Reading the interface of a nanobody and a DUF4274 domain

The target is a DUF4274 domain-containing protein from Gammaproteobacteria, and the sequence used may be just one domain of it.

Target sequence: MTLFIHVPRDATPETLWHMCLDYNWDDGFAFPQAIADHPNCDLAVALELFWLSNAISIYLGEVSNGAYNADWRCFCSSITQRILSGHYVQGATSFQVPLTKVQIYKYRKLGVPSLLLGGSWSV

Starting nanobody: EVQLVESGGGVVQPGGSLRLSCVASRISRRLYNMAWYRQTPGNQRDWLATINIRGLKLYADSVKGRFTVSRDNAKNTVYLQMNSLRPEDTALYYCRDDLLGYWGQGTLVTVSS

Folding the sequences together gives this model.
């Protein structure tokens, strides 16, 4: 049976990133959570998960509630909290946020931390 | 930049169905999250459904079970299948690129006997 997909413990951040991009999110959140929990999941992979899951909408309070979305809310809250608390380290790859300069500015004015926007340099 | 064009609106009787389309202009960036909203005069736009590039689908409670969102990434198109339509579904329907905040011009749906 191939229904139980294992994420190899030695998977590189690049491998994890490709797994995120290939995953059908209609299949639920167990696999994305396994990526988020992986010891080699770096900040770039975690940010990809954040944006692919539409977690920005929860962070901004733009999503209506509903029982049908509970697993999504749980995943999004967890990955957001982990990113913002510094759980993930910067690796060799960098995340390129799919936003224009205008949109980045608007999100910053709304209080979105630069870390979620793919911030490049701490200086 | 993204240009979004909705189509498929019209007049239907209660209980009827419509399928809306939203075509995004081709640009060099990926579309991650697309959403459908609707608006009646004097009210804020109400979120209805979201679909991302990798199959995530979310629905407002008011439309779950009646509306279905889907996408065709090769065509940069998102669809909203609306079944069991009611007079209160009468509205101007918009698609939105949630990541970038771009809105289409909207397509009018009227549900009346």
């Amino acid at each position: 049976m191939t229904l139980f997909i294992h994420v190899p413990r030695d998977a590189t951040p690049e491998t994890l990133w490709h797994m995120c991009l290939d995953y059908n999110w209609d299949d639920g959140f167990a696999f994305p959570q396994a990526i988020a929990d992986h010891p080699n999941c770096d900040l770039a992979v975690a940010l990809e998960l954040f944006w692919l899951s539409n977690a920005i909408s929860i962070y901004l309070g733009e999503v209506s509630n509903g029982a049908y979305n509970a697993d999504w809310r749980c995943f999004c809250s967890s990955i957001t909290q982990r990113i913002l608390s510094g759980h993930y380290v910067q690796g060799a790859t960098s995340f390129q946020v799919p936003l224009t300069k205008v949109q980045i500015y608007k999100y910053r004015k709304l209080g979105v931390p630069s870390l979620l926007l793919g911030g490049s340099w701490s200086v | 930049e993204v240009q979004l064009v909705e189509s498929g609106g019209g007049v239907v009787q209660p209980g009827g169905s419509l399928r809306l389309s939203c075509v995004a202009s081709r640009i060099s960036r990926r579309l991650y999250n697309m959403a459908w909203y609707r608006q009646t005069p004097g009210n804020q736009r109400d979120w209805l459904a979201t679909i991302n590039i990798r199959g995530l689908k979310l629905y407002a409670d008011s439309v779950k079970g009646r509306f279905t969102v889907s996408r065709d990434n090769a065509k940069n198109t998102v669809y909203l299948q609306m079944n069991s339509l009611r007079p209160e579904d009468t509205a101007l329907y918009y698609c939105r690129d949630d990541l970038l905040g771009y809105w289409g011009q909207g397509t009018l749906v009227t549900v009346s006997s």

All structures and effects here are expectations from a structure prediction model, and real binding may differ. Residues are numbered sequentially along each chain, not by an antibody numbering scheme.

The starting nanobody uses all three CDR loops. In CDR1, Y32 hydrogen-bonds to target E48 and lies against target L52 and P98, while N33 hydrogen-bonds to target N54. In CDR2, N52 and R54 hydrogen-bond to the backbone of target L52 and L21 respectively, and R54 also pairs backbone to backbone with target W25. Binder L56 and L58 cover a patch that includes target F29 and W72. In CDR3, L99 nestles among target W51, P98 and L99, and L100 meets target Q103. Framework residues D61 and K64 rest against target Y68.

Each variant mutates the nanobody and is compared with the baseline, the best design so far.

Compare the N33E, L56D, L100Q variant with the baseline: which binds the target more tightly?

Result: The baseline, by a wide predicted margin. The variant has no reliable placement, so only the old contacts can guide us. Binder L56 lies against target F29, S53 and W72, and putting a charge on that largely aromatic surface is probably costly. The mutations at 33 and 100, which face target N54 and Q103, may share the blame.

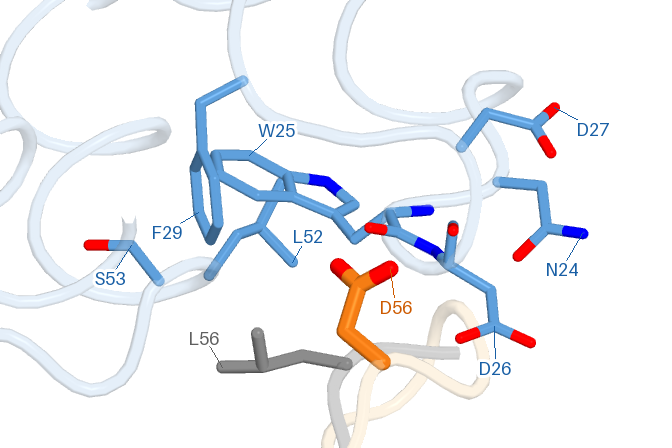
L56D on the baseline pose near target W25, F29 and S53, with the old side chain gray, the new one orange and target residues blue. Here and below, any dashes link polar atoms that lie close in one sampled model; a bond that most other predictions lack is treated as absent in the text.

Does the combination of N52E and Y59L help or hurt?

Result: It is predicted to hurt badly, and the model cannot settle on a pose. In the baseline, binder N52 hydrogen-bonds to the backbone of target L52, where a longer, charged glutamate may not fit. Binder Y59 bonds to target N69 through its backbone, which leucine also has, so that contact alone says little about Y59L.

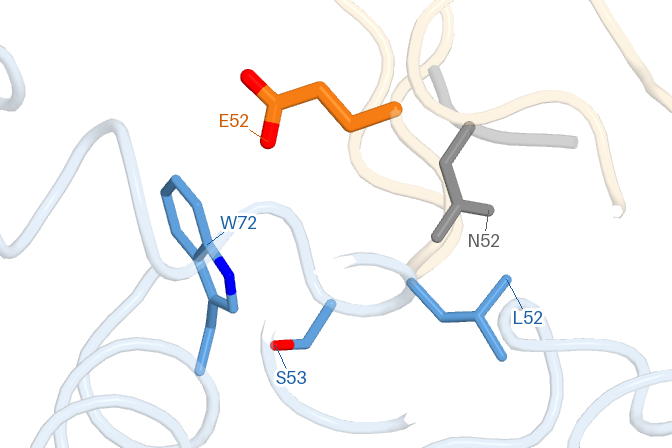
N52E beside target L52, S53 and W72.

What is the expected affinity change for the L58W, L100I, G101F variant?

Result: A large predicted decrease, with no dependable pose. Binder L58 sits against target N69 and W72, while L100 meets target Q103 and G101 just grazes it. Tryptophan and phenylalanine add considerable bulk, so crowding is a plausible cause, though we cannot say at which site.

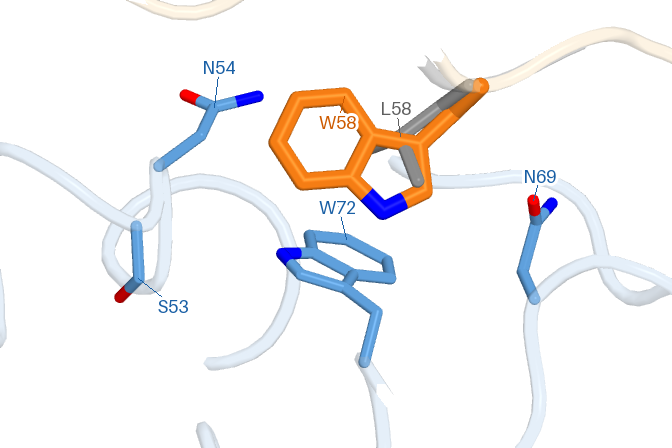
L58W on the baseline pose, with target N54, N69 and W72.

Is the N33Y, R54G variant a poorer binder than the baseline?

Result: Yes, it is predicted to be poorer. Binder Y33 gives up the hydrogen bond to target N54 but still touches it, and now leans on target W51 and bonds to its backbone. Binder G54 keeps the backbone pairing with target W25, but loses arginine's contact with that residue and its bond to target L21. Backbone bonds to target N69 and Y107 also disappear. Losing the arginine may outweigh whatever the tyrosine adds.

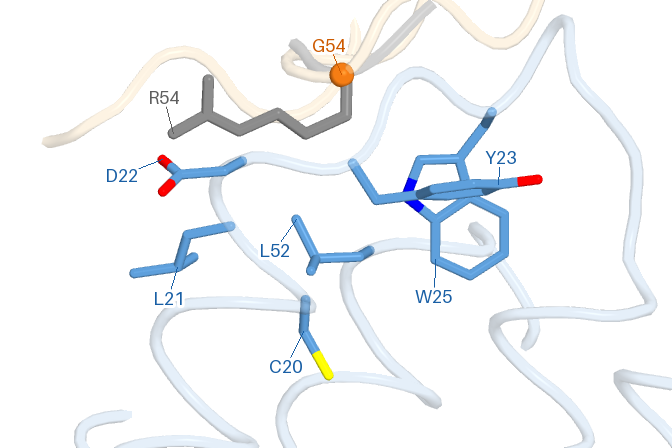
R54G among target L21, W25 and L52.

In which direction do R30P, N52T and G55S push binding?

Result: Upward, in the prediction, and this variant becomes the baseline. Binder T52 trades the bond to target L52 for close contact with target N54, and binder Y32 gains a bond to the backbone of target W51. Position 30 stays clear of the target, and 55 still only brushes target N24 to D26. Other contacts are lost, including binder D98's bond to target Y107, so the gain is not obvious from contacts. Proline may help by stiffening CDR1.

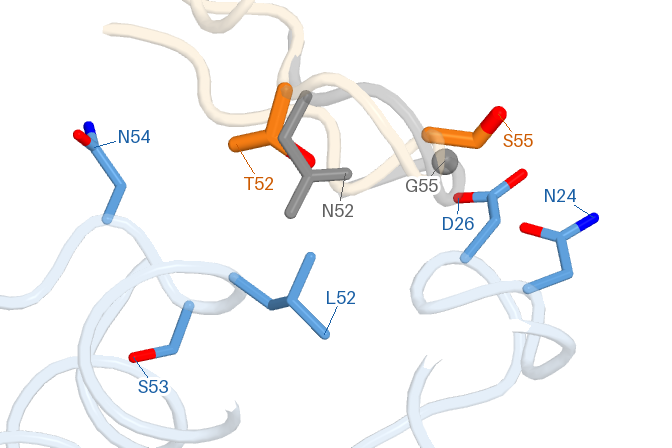
G55S and N52T near target N24, D26, L52 and N54.

Up, down or flat: how does the T50Y, R54L variant affect binding?

Result: Sharply down, as modelled, and no trustworthy pose emerges. Leucine cannot reproduce the side-chain hydrogen bonding that binder R54 offers the backbone of target L21. Binder T50 hardly reaches target N54, but a tyrosine there may need more room than exists.

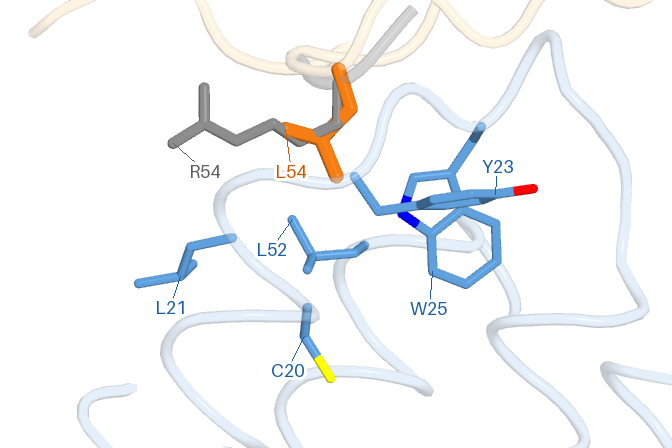
R54L on the baseline pose, with target L21, W25 and L52.

Which binds more tightly, the R29S, R54S variant or the baseline?

Result: The baseline is predicted to. Binder S54 keeps its contacts with target W25 and bonds to the backbone of target L52, but no longer reaches target L21. Binder S29 loses arginine's faint contact with target P98 and Q103. A short polar side chain at 54 seems an incomplete substitute, although R29S may contribute.

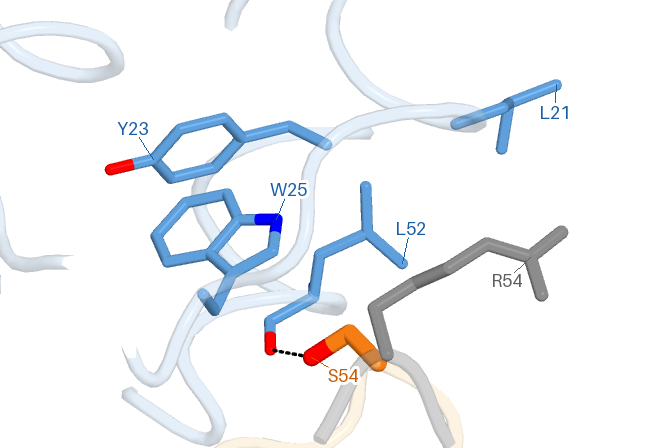
R54S near target L21, W25 and L52.

Do N33Q and L56Y together help or hurt?

Result: They hurt greatly in the model, which cannot place the variant with confidence. Binder L56 fits against target W25, F29 and S53, a space that may suit leucine better than a large ring with a hydroxyl. Glutamine at 33 retains the amide, but its extra length could spoil the bond to target N54.

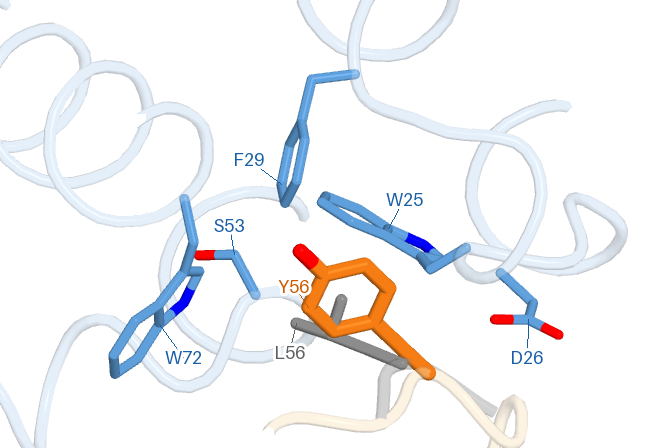
L56Y on the baseline pose, with target W25, F29, S53 and W72.

What affinity change should we expect from S55R and Y102D?

Result: A predicted increase, so both are carried forward. Binder R55 rests against target N24, which serine only skimmed, and its positive charge may suit the nearby acidic target D26. Position 102 makes no lasting contact before or after. The gain comes despite losing binder Y32's bond to target W51 and a salt bridge between binder R96 and target E62.

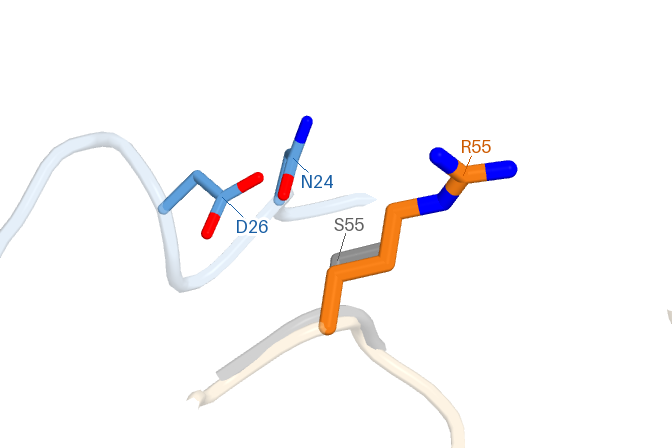
S55R beside target N24 and D26.

Does the R29L, T50N variant bind more poorly than the baseline?

Result: Yes, far more poorly, by prediction. Binder R29 hydrogen-bonds to target Q103 in this baseline, whereas leucine makes no stable contact, and binder Y32 also lets go of target P98. Binder N50 comes only loosely near target N54, S57 and V63. CDR1's hold may have weakened, though these changes hardly explain so large a drop.

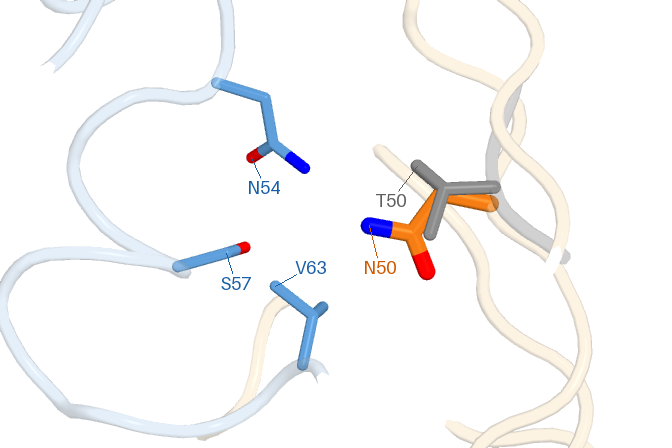
T50N with target N54, S57 and V63.

Which way do T50Q and R54Y move binding?

Result: Steeply downward, in the model. Binder Y54 keeps the backbone pairing with target W25 and touches target L52, but loses arginine's side-chain contact with W25 and the bond to target L21. Binder Q50 adds only glancing contacts. A ring apparently cannot replace arginine's long, flexible hydrogen-bond donor, but the change at 50 could also be costly.

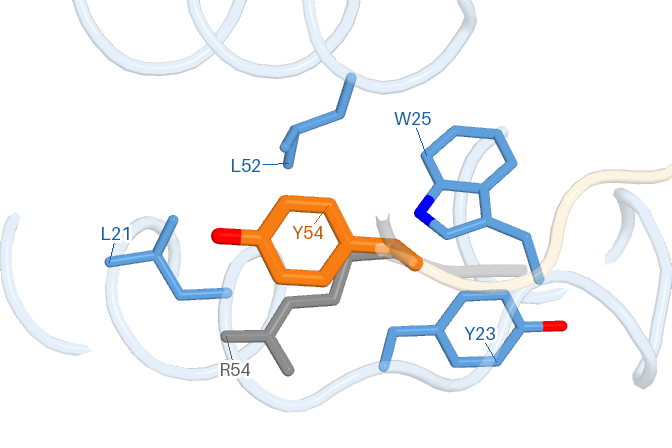
R54Y among target L21, W25 and L52.

Answer with up, down or flat: what do R55G and L58R do to binding?

Result: Far down, as predicted, and the nanobody adopts a different pose. Binder R55 meets target N24 and L58 meets target W72 in the baseline, and neither replacement holds a contact. Removing one side chain while putting a charge in place of a hydrophobic one may loosen CDR2 on both sides.

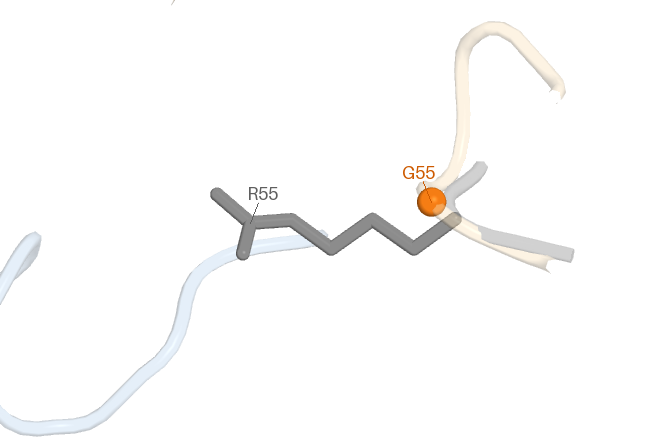
R55G, with the old binder laid onto the variant's pose and no target residue near enough to draw.

Compare the L31I, N33Y variant with the baseline: which is the tighter binder?

Result: The variant is predicted to be, and it becomes the baseline. Where asparagine bonded only to target N54, binder Y33 spreads across target W51, N54 and I56 and bonds to the backbone of W51. Binder L99 also gains contact with target P98. Position 31 stays off the target, making tyrosine the likelier contributor. Its earlier appearance, in a losing variant, came with the removal of binder R54, which is intact here.

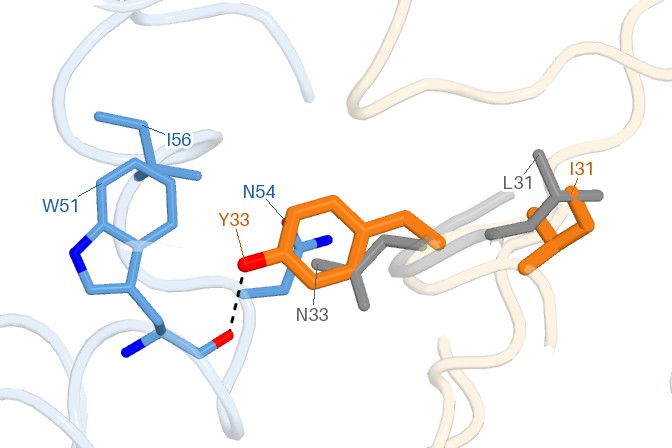
N33Y and L31I, with target W51, N54 and I56.

Does Y33I with K57L help or hurt?

Result: It is expected to hurt. Binder I33 touches only target N54, giving up target W51 and I56. Binder L57 stays against target D26 but cannot form lysine's salt bridge with it. Contacts gained elsewhere, such as binder L56 with target W72, apparently fail to make up for these polar interactions.

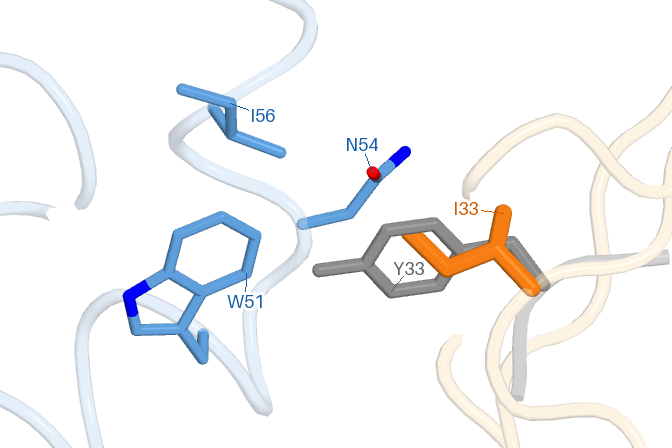
Y33I beside target W51, N54 and I56.

What is the expected affinity change with Y32M, Y33F and L58F?

Result: A large computed decrease, with a shifted pose. Binder M32 keeps target P98 and F33 keeps target I56, but both lose target W51. Binder F58 retains target W72 and adds target N54. CDR3 picks up contacts, while binder R54 loses its backbone pairing with target W25 and K57 leaves target D26. The tyrosines may help hold the whole binder in register.

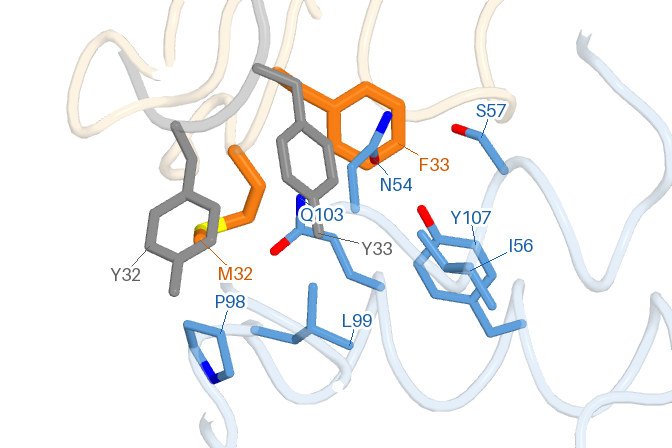
Y33F and Y32M, with target N54, I56, P98 and L99.

Is the Y33F, D98A variant a poorer binder than the baseline?

Result: Yes, much poorer in the prediction. Binder F33 still lies against target W51 and N54, but loses target I56 and, lacking a hydroxyl, the bond to W51's backbone. Position 98 only grazes target Y107 either way, yet CDR3's contacts rearrange, with binder L99 and L100 leaving target P98 and Q103. The hydroxyl probably matters, though D98A may also disturb the loop.

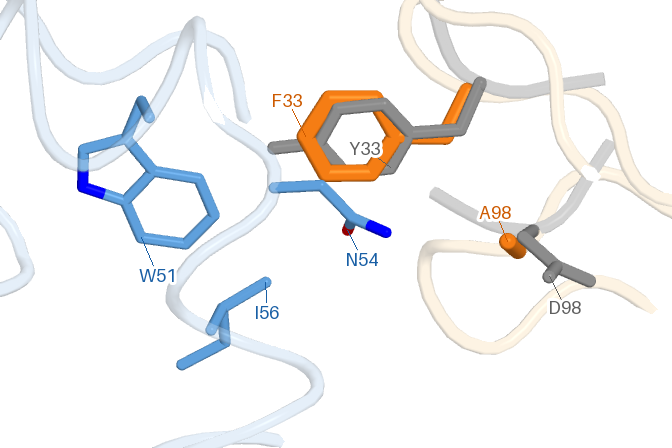
Y33F with target W51, N54 and I56.

The best design overall is the L31I, N33Y variant. Relative to the start it carries R30P, L31I, N33Y, N52T, G55R and Y102D, and it is predicted to bind far better, with a confidently modelled interface.

Final nanobody: EVQLVESGGGVVQPGGSLRLSCVASRISRPIYYMAWYRQTPGNQRDWLATITIRRLKLYADSVKGRFTVSRDNAKNTVYLQMNSLRPEDTALYYCRDDLLGDWGQGTLVTVSS

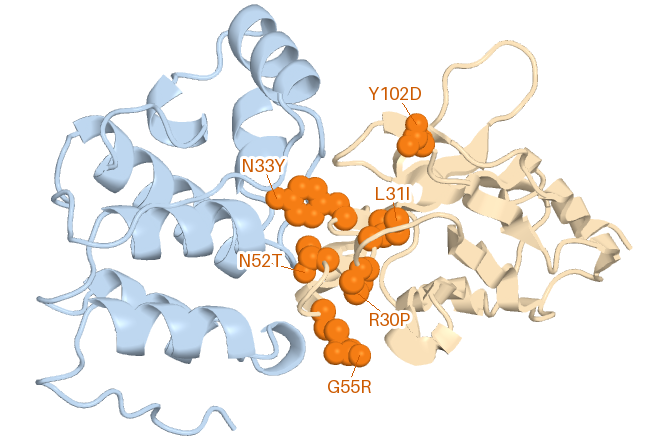
The whole final complex, with the target pale blue, the binder pale orange and side chains that differ from the start as orange spheres.

What does this target want? Since mutations always came in groups, each preference is an inference. Around target W51, the predictions favor tyrosines at binder 32 and 33, with the one at 33 supplying both a ring and a hydrogen bond to the backbone. They favor arginine at binder 54, which in the final design bonds to the backbone of target L21, D22 and Y23 and lies against target W25. Binder R55 and K57 suit the neighboring target N24 and D26, and binder R29 reaches target P98.

Between these polar anchors, the predictions favor moderate hydrophobic side chains: binder L56 against target W25 and F29, L58 against target W72, and L99, never mutated, against target W51 and P98. They disfavor charges or large rings at binder 56 and 58, anything larger than threonine tried at 50, glutamate at 52, removing the hydroxyl at 33, and every replacement tried for the arginines at 29 and 54.